# Mutating a nanobody against a Bacillales IDEAL domain-containing protein

Target, an IDEAL domain-containing protein from Bacillales: MESYFVVTNKNGIKVQCLYYGNKQDNIVSGVETLKYGDILTVADYGKYVFGIGWYILIIVNEEINCFVPIKILEEAINSNNIQLMIELLTEHISLSYQLDKALEYKNKELFLCISNKHRHLQSLIEKISLISSAL

Starting nanobody, numbered sequentially along the chain: QVQLQESGGGLVQAGGSLRLSCAASGSISTNYDFGWYRQAPGKEREQVAGIDNDGSTDYADSVKGRFTISRDNDTVYLQMNSLKPEDTAVYYCAAHVLYPFRTFRAYTYWGQGTQVTVSS

Nothing here was measured in a laboratory; all structures and effects on binding are computed predictions.

## 1. D58L/L98S

Problem: The binder's Asp58 in CDR2 rests on target Phe50, and its Leu98 in CDR3 on target Trp54 and Ile70. How does predicted binding shift, if at all, with D58L/L98S?

Solution: It shifts far downward, and no reliable pose emerges. Serine probably leaves a hydrophobic patch uncovered, though either mutation could be responsible.

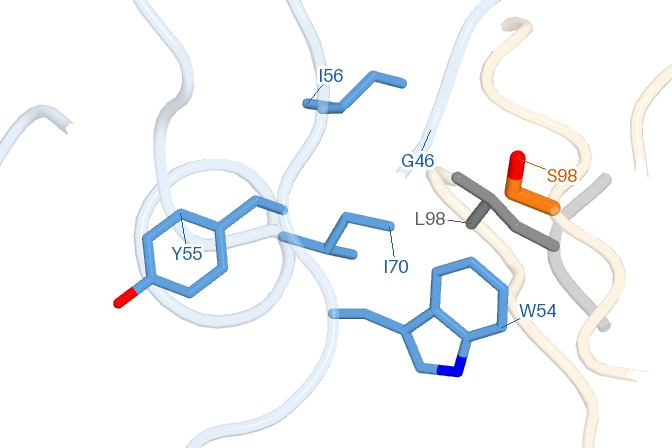
L98S near target Trp54 and Ile70, with the old side chain gray, the new one orange and target residues blue. In every panel, a dashed line is a polar contact in that particular model; only those that persist from model to model count as bonds in the text.

## 2. D33A

Problem: The binder's Asp33 in CDR1 lies against target Tyr48 and hydrogen-bonds to its backbone. Is any binding benefit expected from D33A?

Solution: Yes, a predicted benefit, making this the running best. Ala33 gives up the hydrogen bond but touches both Tyr48 and target Phe50. Burying a charge beside these rings likely cost more than the bond repaid.

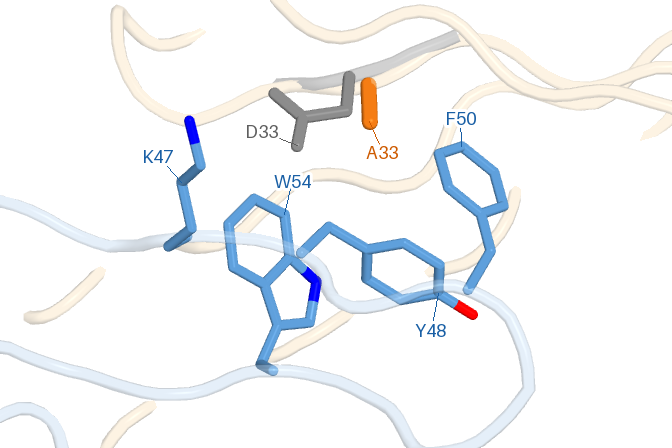
D33A beside target Tyr48 and Phe50.

## 3. A33F/V97I/L98F

Problem: The binder's Ala33 meets target Tyr48 and Phe50, Val97 grazes target Trp54, and Leu98 covers Trp54 and Ile70. What impact does A33F/V97I/L98F have?

Solution: Predicted binding strength decreases. Phe98 additionally reaches target Gly46 and Ile56, but Phe33 and Ile97 find no new partners, and binder Asn31 loses its hydrogen bond to target Asp44. The combined bulk may displace CDR1.

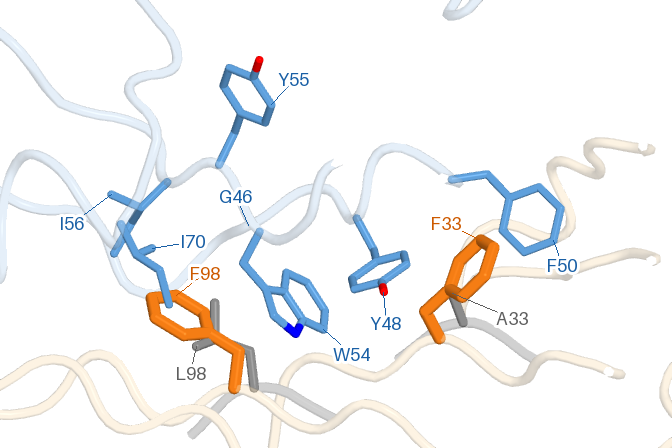
L98F and A33F among target Tyr48, Phe50, Trp54 and Ile70.

## 4. G35K/I51A

Problem: The binder's Gly35 in CDR1 and Ile51 in CDR2 only brush target Phe50. Is G35K/I51A deleterious?

Solution: Yes, it is predicted to be deleterious. Lys35 reaches target Tyr48 and Phe50, Ala51 makes no lasting contact, and binder Asp52 loses its salt bridge to target Lys47. Lysine may suit these rings poorly, or Ile51 may support its loop.

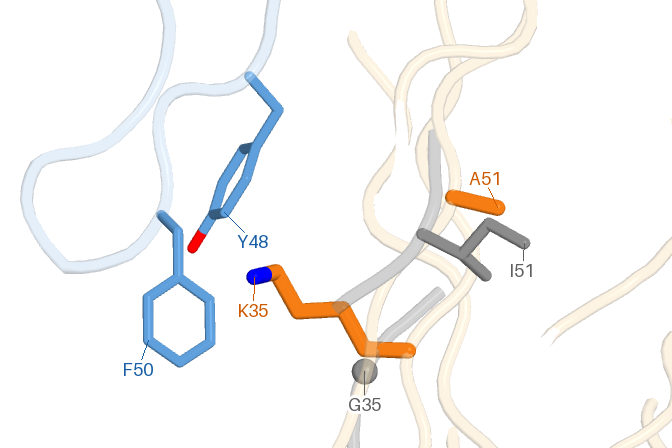
G35K and I51A near target Tyr48 and Phe50.

## 5. G50N/D52S/S56N

Problem: In CDR2, Gly50 skims target Phe50, Asp52 pairs with target Lys47, and Ser56 has no stable partner. Does G50N/D52S/S56N strengthen or weaken the complex?

Solution: It is predicted to do neither, so the running best stands. Asn50 settles on Phe50, while Ser52 and Asn56 hold nothing. The lost salt bridge may be dispensable because binder Asp54 also pairs with Lys47.

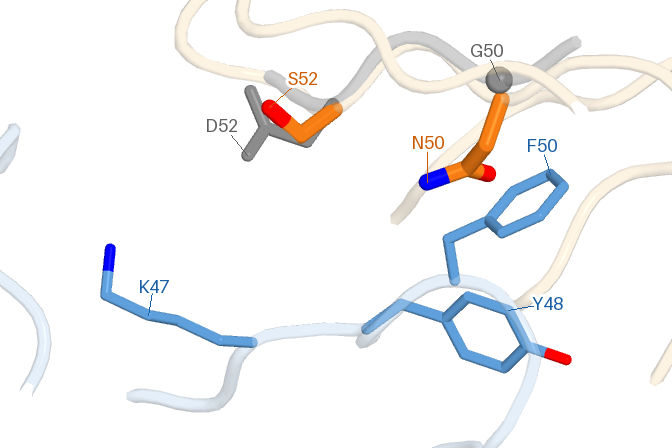
G50N and D52S near target Lys47 and Phe50.

## 6. N31M/G50W/D58F

Problem: The binder's Asn31 in CDR1 hydrogen-bonds to target Asp44 and the Gly46 backbone, and touches Tyr45 and Trp54. Binder Gly50 and Asp58 border target Phe50. What is the predicted consequence of N31M/G50W/D58F?

Solution: Decline. Met31 keeps its neighbors but forms no hydrogen bonds. Trp50 meets Phe50, Phe58 loses touch, and binder Ala33 leaves both target rings. Lost polar bonds and crowding are both plausible causes.

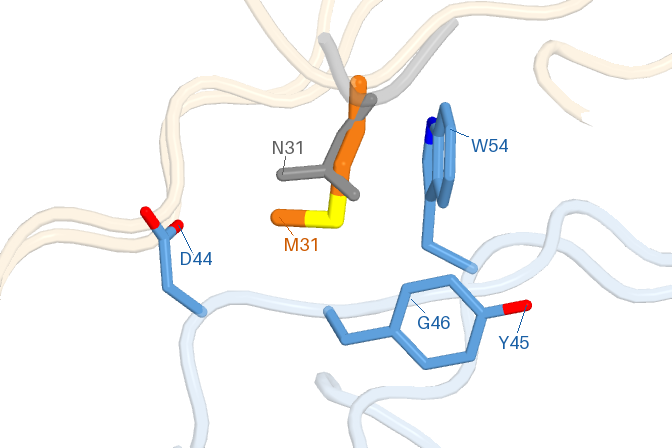
N31M beside target Asp44, Tyr45, Gly46 and Trp54.

## 7. L98R

Problem: The binder's Leu98 sits on target Trp54 and Ile70. Which way, if any, does L98R move binding?

Solution: Downward, in the prediction. Arg98 keeps both contacts and forms a salt bridge with target Asp44, but binder Asn31 loses its hold on Asp44, Tyr45 and Trp54. Arginine seems to compete with Asn31 while bringing charge into a hydrophobic site.

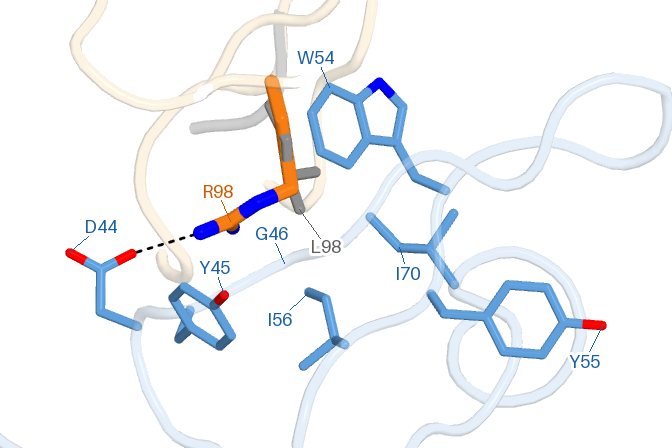
L98R near target Asp44, Trp54 and Ile70.

## 8. D52N/L98I

Problem: The binder's Asp52 pairs with target Lys47, and Leu98 contacts target Trp54 and Ile70. Does D52N/L98I bring any benefit?

Solution: No benefit and no harm are predicted. Asn52 trades the salt bridge for a hydrogen bond to the backbone of target Tyr48, and Ile98 adds target Ile56. A similarly sized hydrophobic residue apparently serves at 98.

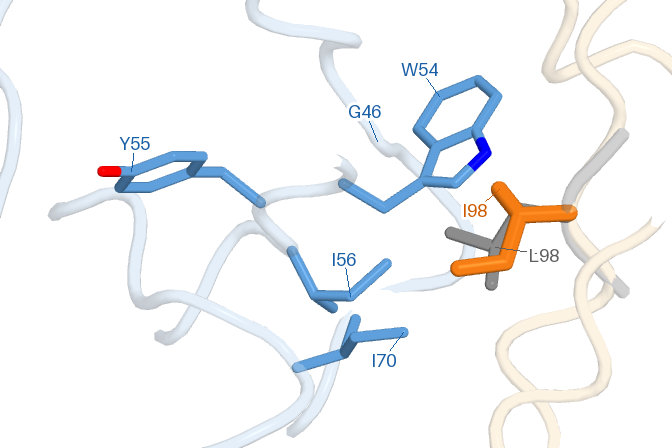
L98I against target Trp54, Ile56 and Ile70.

## 9. A33I/I51Y/F104L

Problem: The binder's Phe104 in CDR3 nestles among target Phe5, Val42, Ile56, Ile70, Leu73 and Ile77. Binder Ala33 meets target Tyr48 and Phe50, which Ile51 grazes. How does A33I/I51Y/F104L affect binding strength?

Solution: Computed strength decreases. Leu104 retains only Leu73, Ile33 adds nothing, Tyr51 has no firm contact, and the salt bridge from binder Asp54 to target Lys47 disappears. The underfilled pocket is a likely cause, though it is not tested alone.

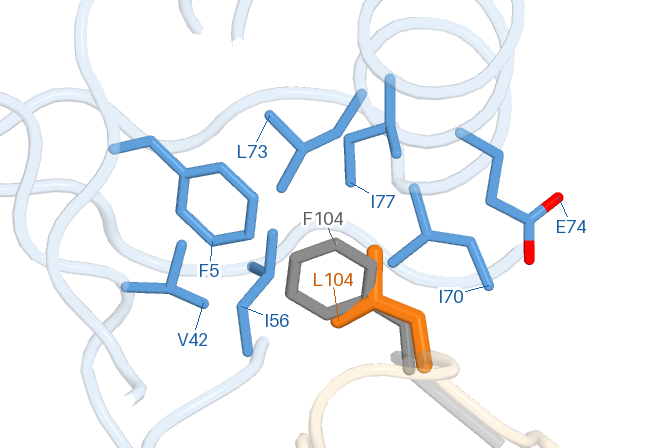
F104L among target Ile56, Ile70, Leu73 and Ile77.

## 10. N31H/A106F

Problem: The binder's Asn31 bonds to target Asp44 and Gly46, while Ala106 in CDR3 hardly reaches target Trp54 and Ile70. Is N31H/A106F harmful to binding?

Solution: Yes, the prediction is unfavorable. His31 hydrogen-bonds to the Asp44 and Gly46 backbones, and Phe106 lies on Trp54 and Ile70. The bond to the Asp44 side chain is gone, but otherwise the contacts offer little explanation.

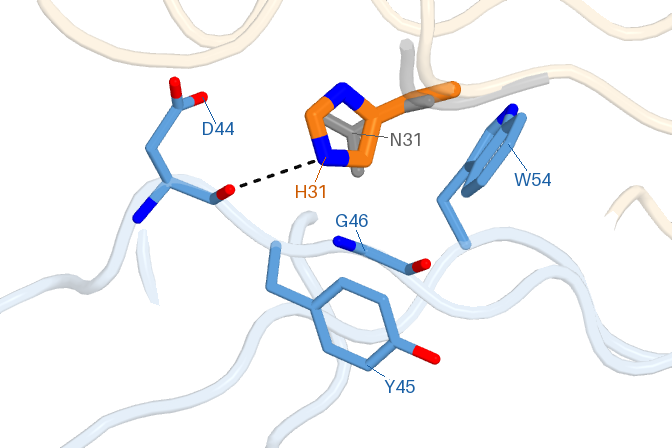
N31H beside target Asp44, Tyr45 and Gly46.

## 11. Y32V/L98F

Problem: The binder's Tyr32 in CDR1 brushes target Trp54, and Leu98 covers Trp54 and Ile70. Does Y32V/L98F tighten or loosen the complex?

Solution: Neither, by prediction. Val32 remains peripheral, and Phe98 again adds target Gly46 and Ile56. Phenylalanine can thus be tolerated here, suggesting that mutant 3 suffered from its other mutations or their combination.

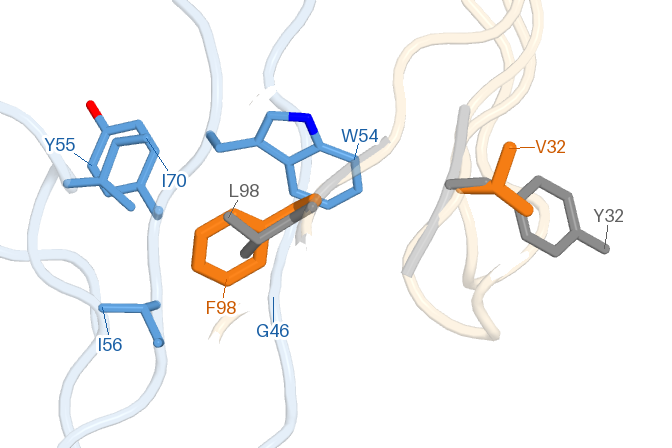
L98F and Y32V near target Trp54, Ile56 and Ile70.

## 12. N31K/Y32T/S56P

Problem: The binder's Asn31 bonds to target Asp44 and Gly46, Tyr32 skims target Trp54, and Ser56 is unengaged. What verdict describes the expected effect of N31K/Y32T/S56P?

Solution: Decline. Lys31 forms a salt bridge with Asp44 but abandons target Tyr45, Gly46 and Trp54. Thr32 and Pro56 add nothing, and binder Asp52 parts from target Lys47. Asparagine's compact polar fit may matter more than charge.

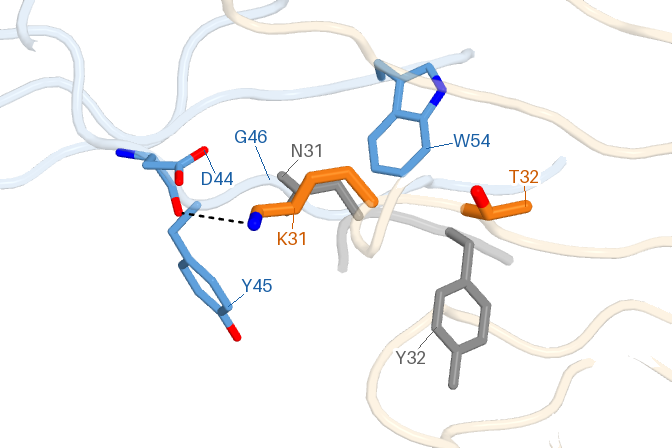
N31K and Y32T near target Asp44 and Trp54.

## 13. I51F/L98W

Problem: The binder's Ile51 grazes target Phe50, and Leu98 rests on target Trp54 and Ile70. Does binding shift with I51F/L98W?

Solution: It is predicted to shift downward. Phe51 stays marginal. Trp98 leaves Ile70 and spreads over target Asp44, Tyr45 and Gly46, while binder Asn31 loses Tyr45 and Gly46. Tryptophan probably intrudes on Asn31, though I51F may contribute.

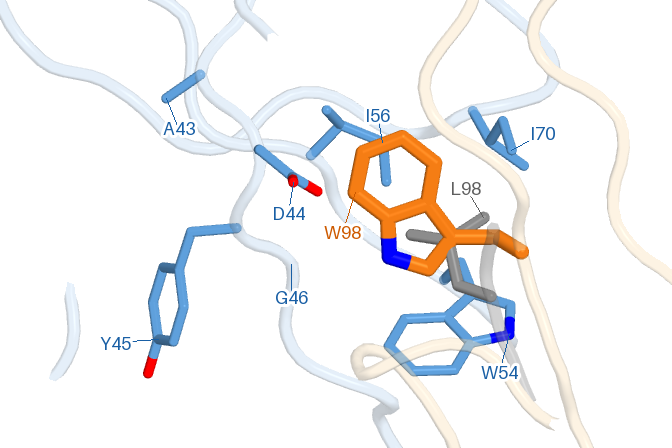
L98W near target Asp44, Tyr45, Gly46 and Trp54.

## 14. R102G

Problem: The binder's Arg102 in CDR3 lightly touches target Ser3, Phe5 and Leu84. Is anything gained from R102G?

Solution: No predicted gain, and no harm. Gly102 stays just as loosely near those residues, so the arginine side chain appears to contribute little.

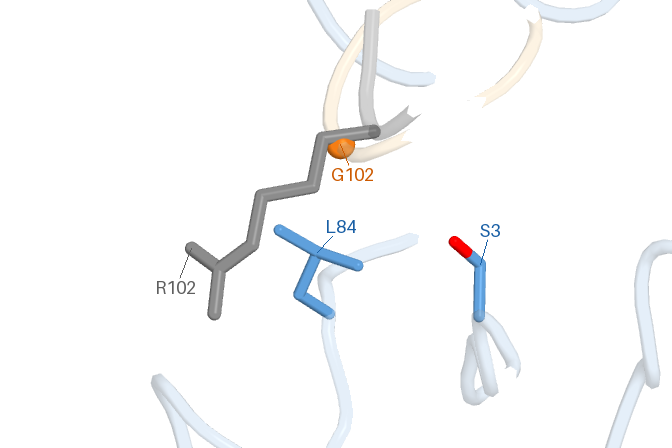
R102G near target Ser3 and Leu84.

## 15. S56D/P100V

Problem: The binder's Ser56 has no consistent partner, and Pro100 in CDR3 lies on target Asp44 and Ile56. What does S56D/P100V do to binding strength?

Solution: Predicted strength increases, and this mutant becomes the running best. Asp56 forms a salt bridge with target Lys47, while Val100 keeps proline's contacts. The extra negative charge may help, or valine may let CDR3 settle; their shares cannot be separated.

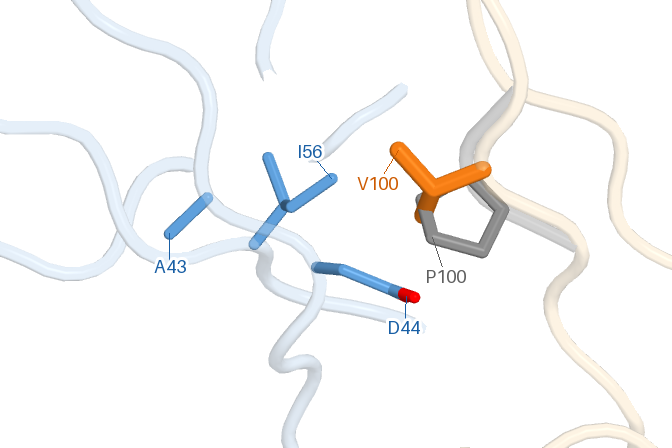
P100V beside target Asp44 and Ile56.

## 16. Y32T/H96Y/Y107K

Problem: In CDR3, His96 contacts target Tyr48 and Trp54, hydrogen-bonding to the former, and Tyr107 is unengaged. Binder Tyr32 brushes Trp54. Is Y32T/H96Y/Y107K deleterious?

Solution: No, it is predicted to be advantageous and is carried forward. Tyr96 lies against both rings without the hydrogen bond, Thr32 stays marginal, and Lys107 is free. Binder Asn53 gains Trp54 and a hydrogen bond to the backbone of target Gly46. Better aromatic packing is plausible, but no mutation is isolated.

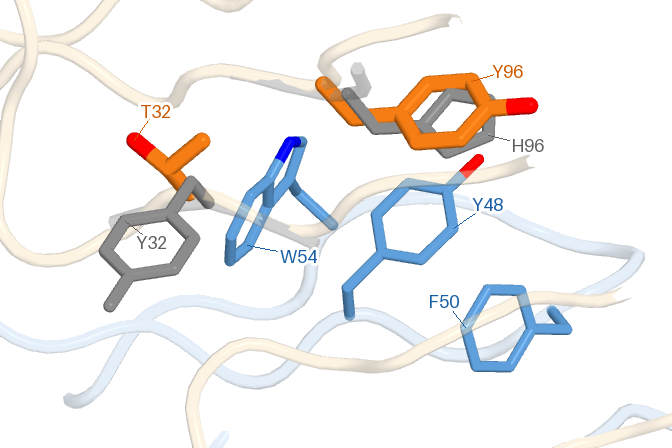
H96Y and Y32T near target Tyr48 and Trp54.

## What this target wants

The overall best carries Y32T/D33A/S56D/H96Y/P100V/Y107K. It is predicted to bind far better than the start, with moderate confidence in the modelled interface.

Final sequence: QVQLQESGGGLVQAGGSLRLSCAASGSISTNTAFGWYRQAPGKEREQVAGIDNDGDTDYADSVKGRFTISRDNDTVYLQMNSLKPEDTAVYYCAAYVLYVFRTFRAKTYWGQGTQVTVSS

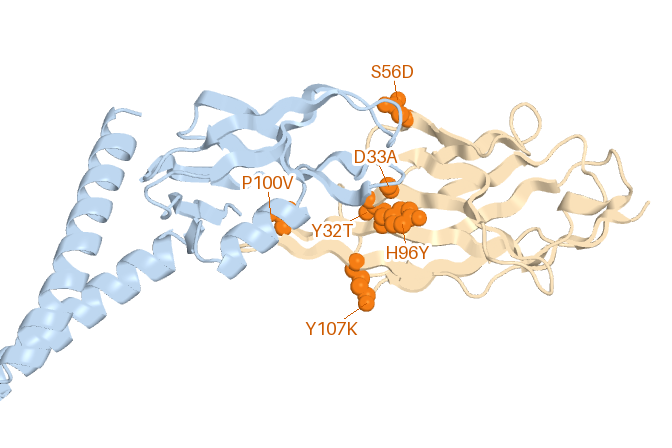
The final complex, with the target pale blue, the binder pale orange and mutated side chains as orange spheres.

The predictions favor hydrophobic CDR3 side chains: phenylalanine at 104 for the pocket around target Ile56, Ile70, Leu73 and Ile77, leucine or a similar residue at 98 over Trp54, and tyrosine at 96 against Tyr48 and Trp54. In CDR1 they favor a small, uncharged residue at 33 and asparagine at 31, bonding to target Asp44 and Gly46. Acidic CDR2 residues suit the target's lysines: in the final model, Asp54 pairs with Lys47 and Asp58 with Lys23, although the Asp56 bridge is no longer seen.

The predictions disfavor arginine at binder position 98. With less certainty, since these mutations come in combinations, they also disfavor serine or tryptophan there, bulk at 33, shrinking Phe104, hydrophobic residues at 58, and replacing Asn31 or Ile51.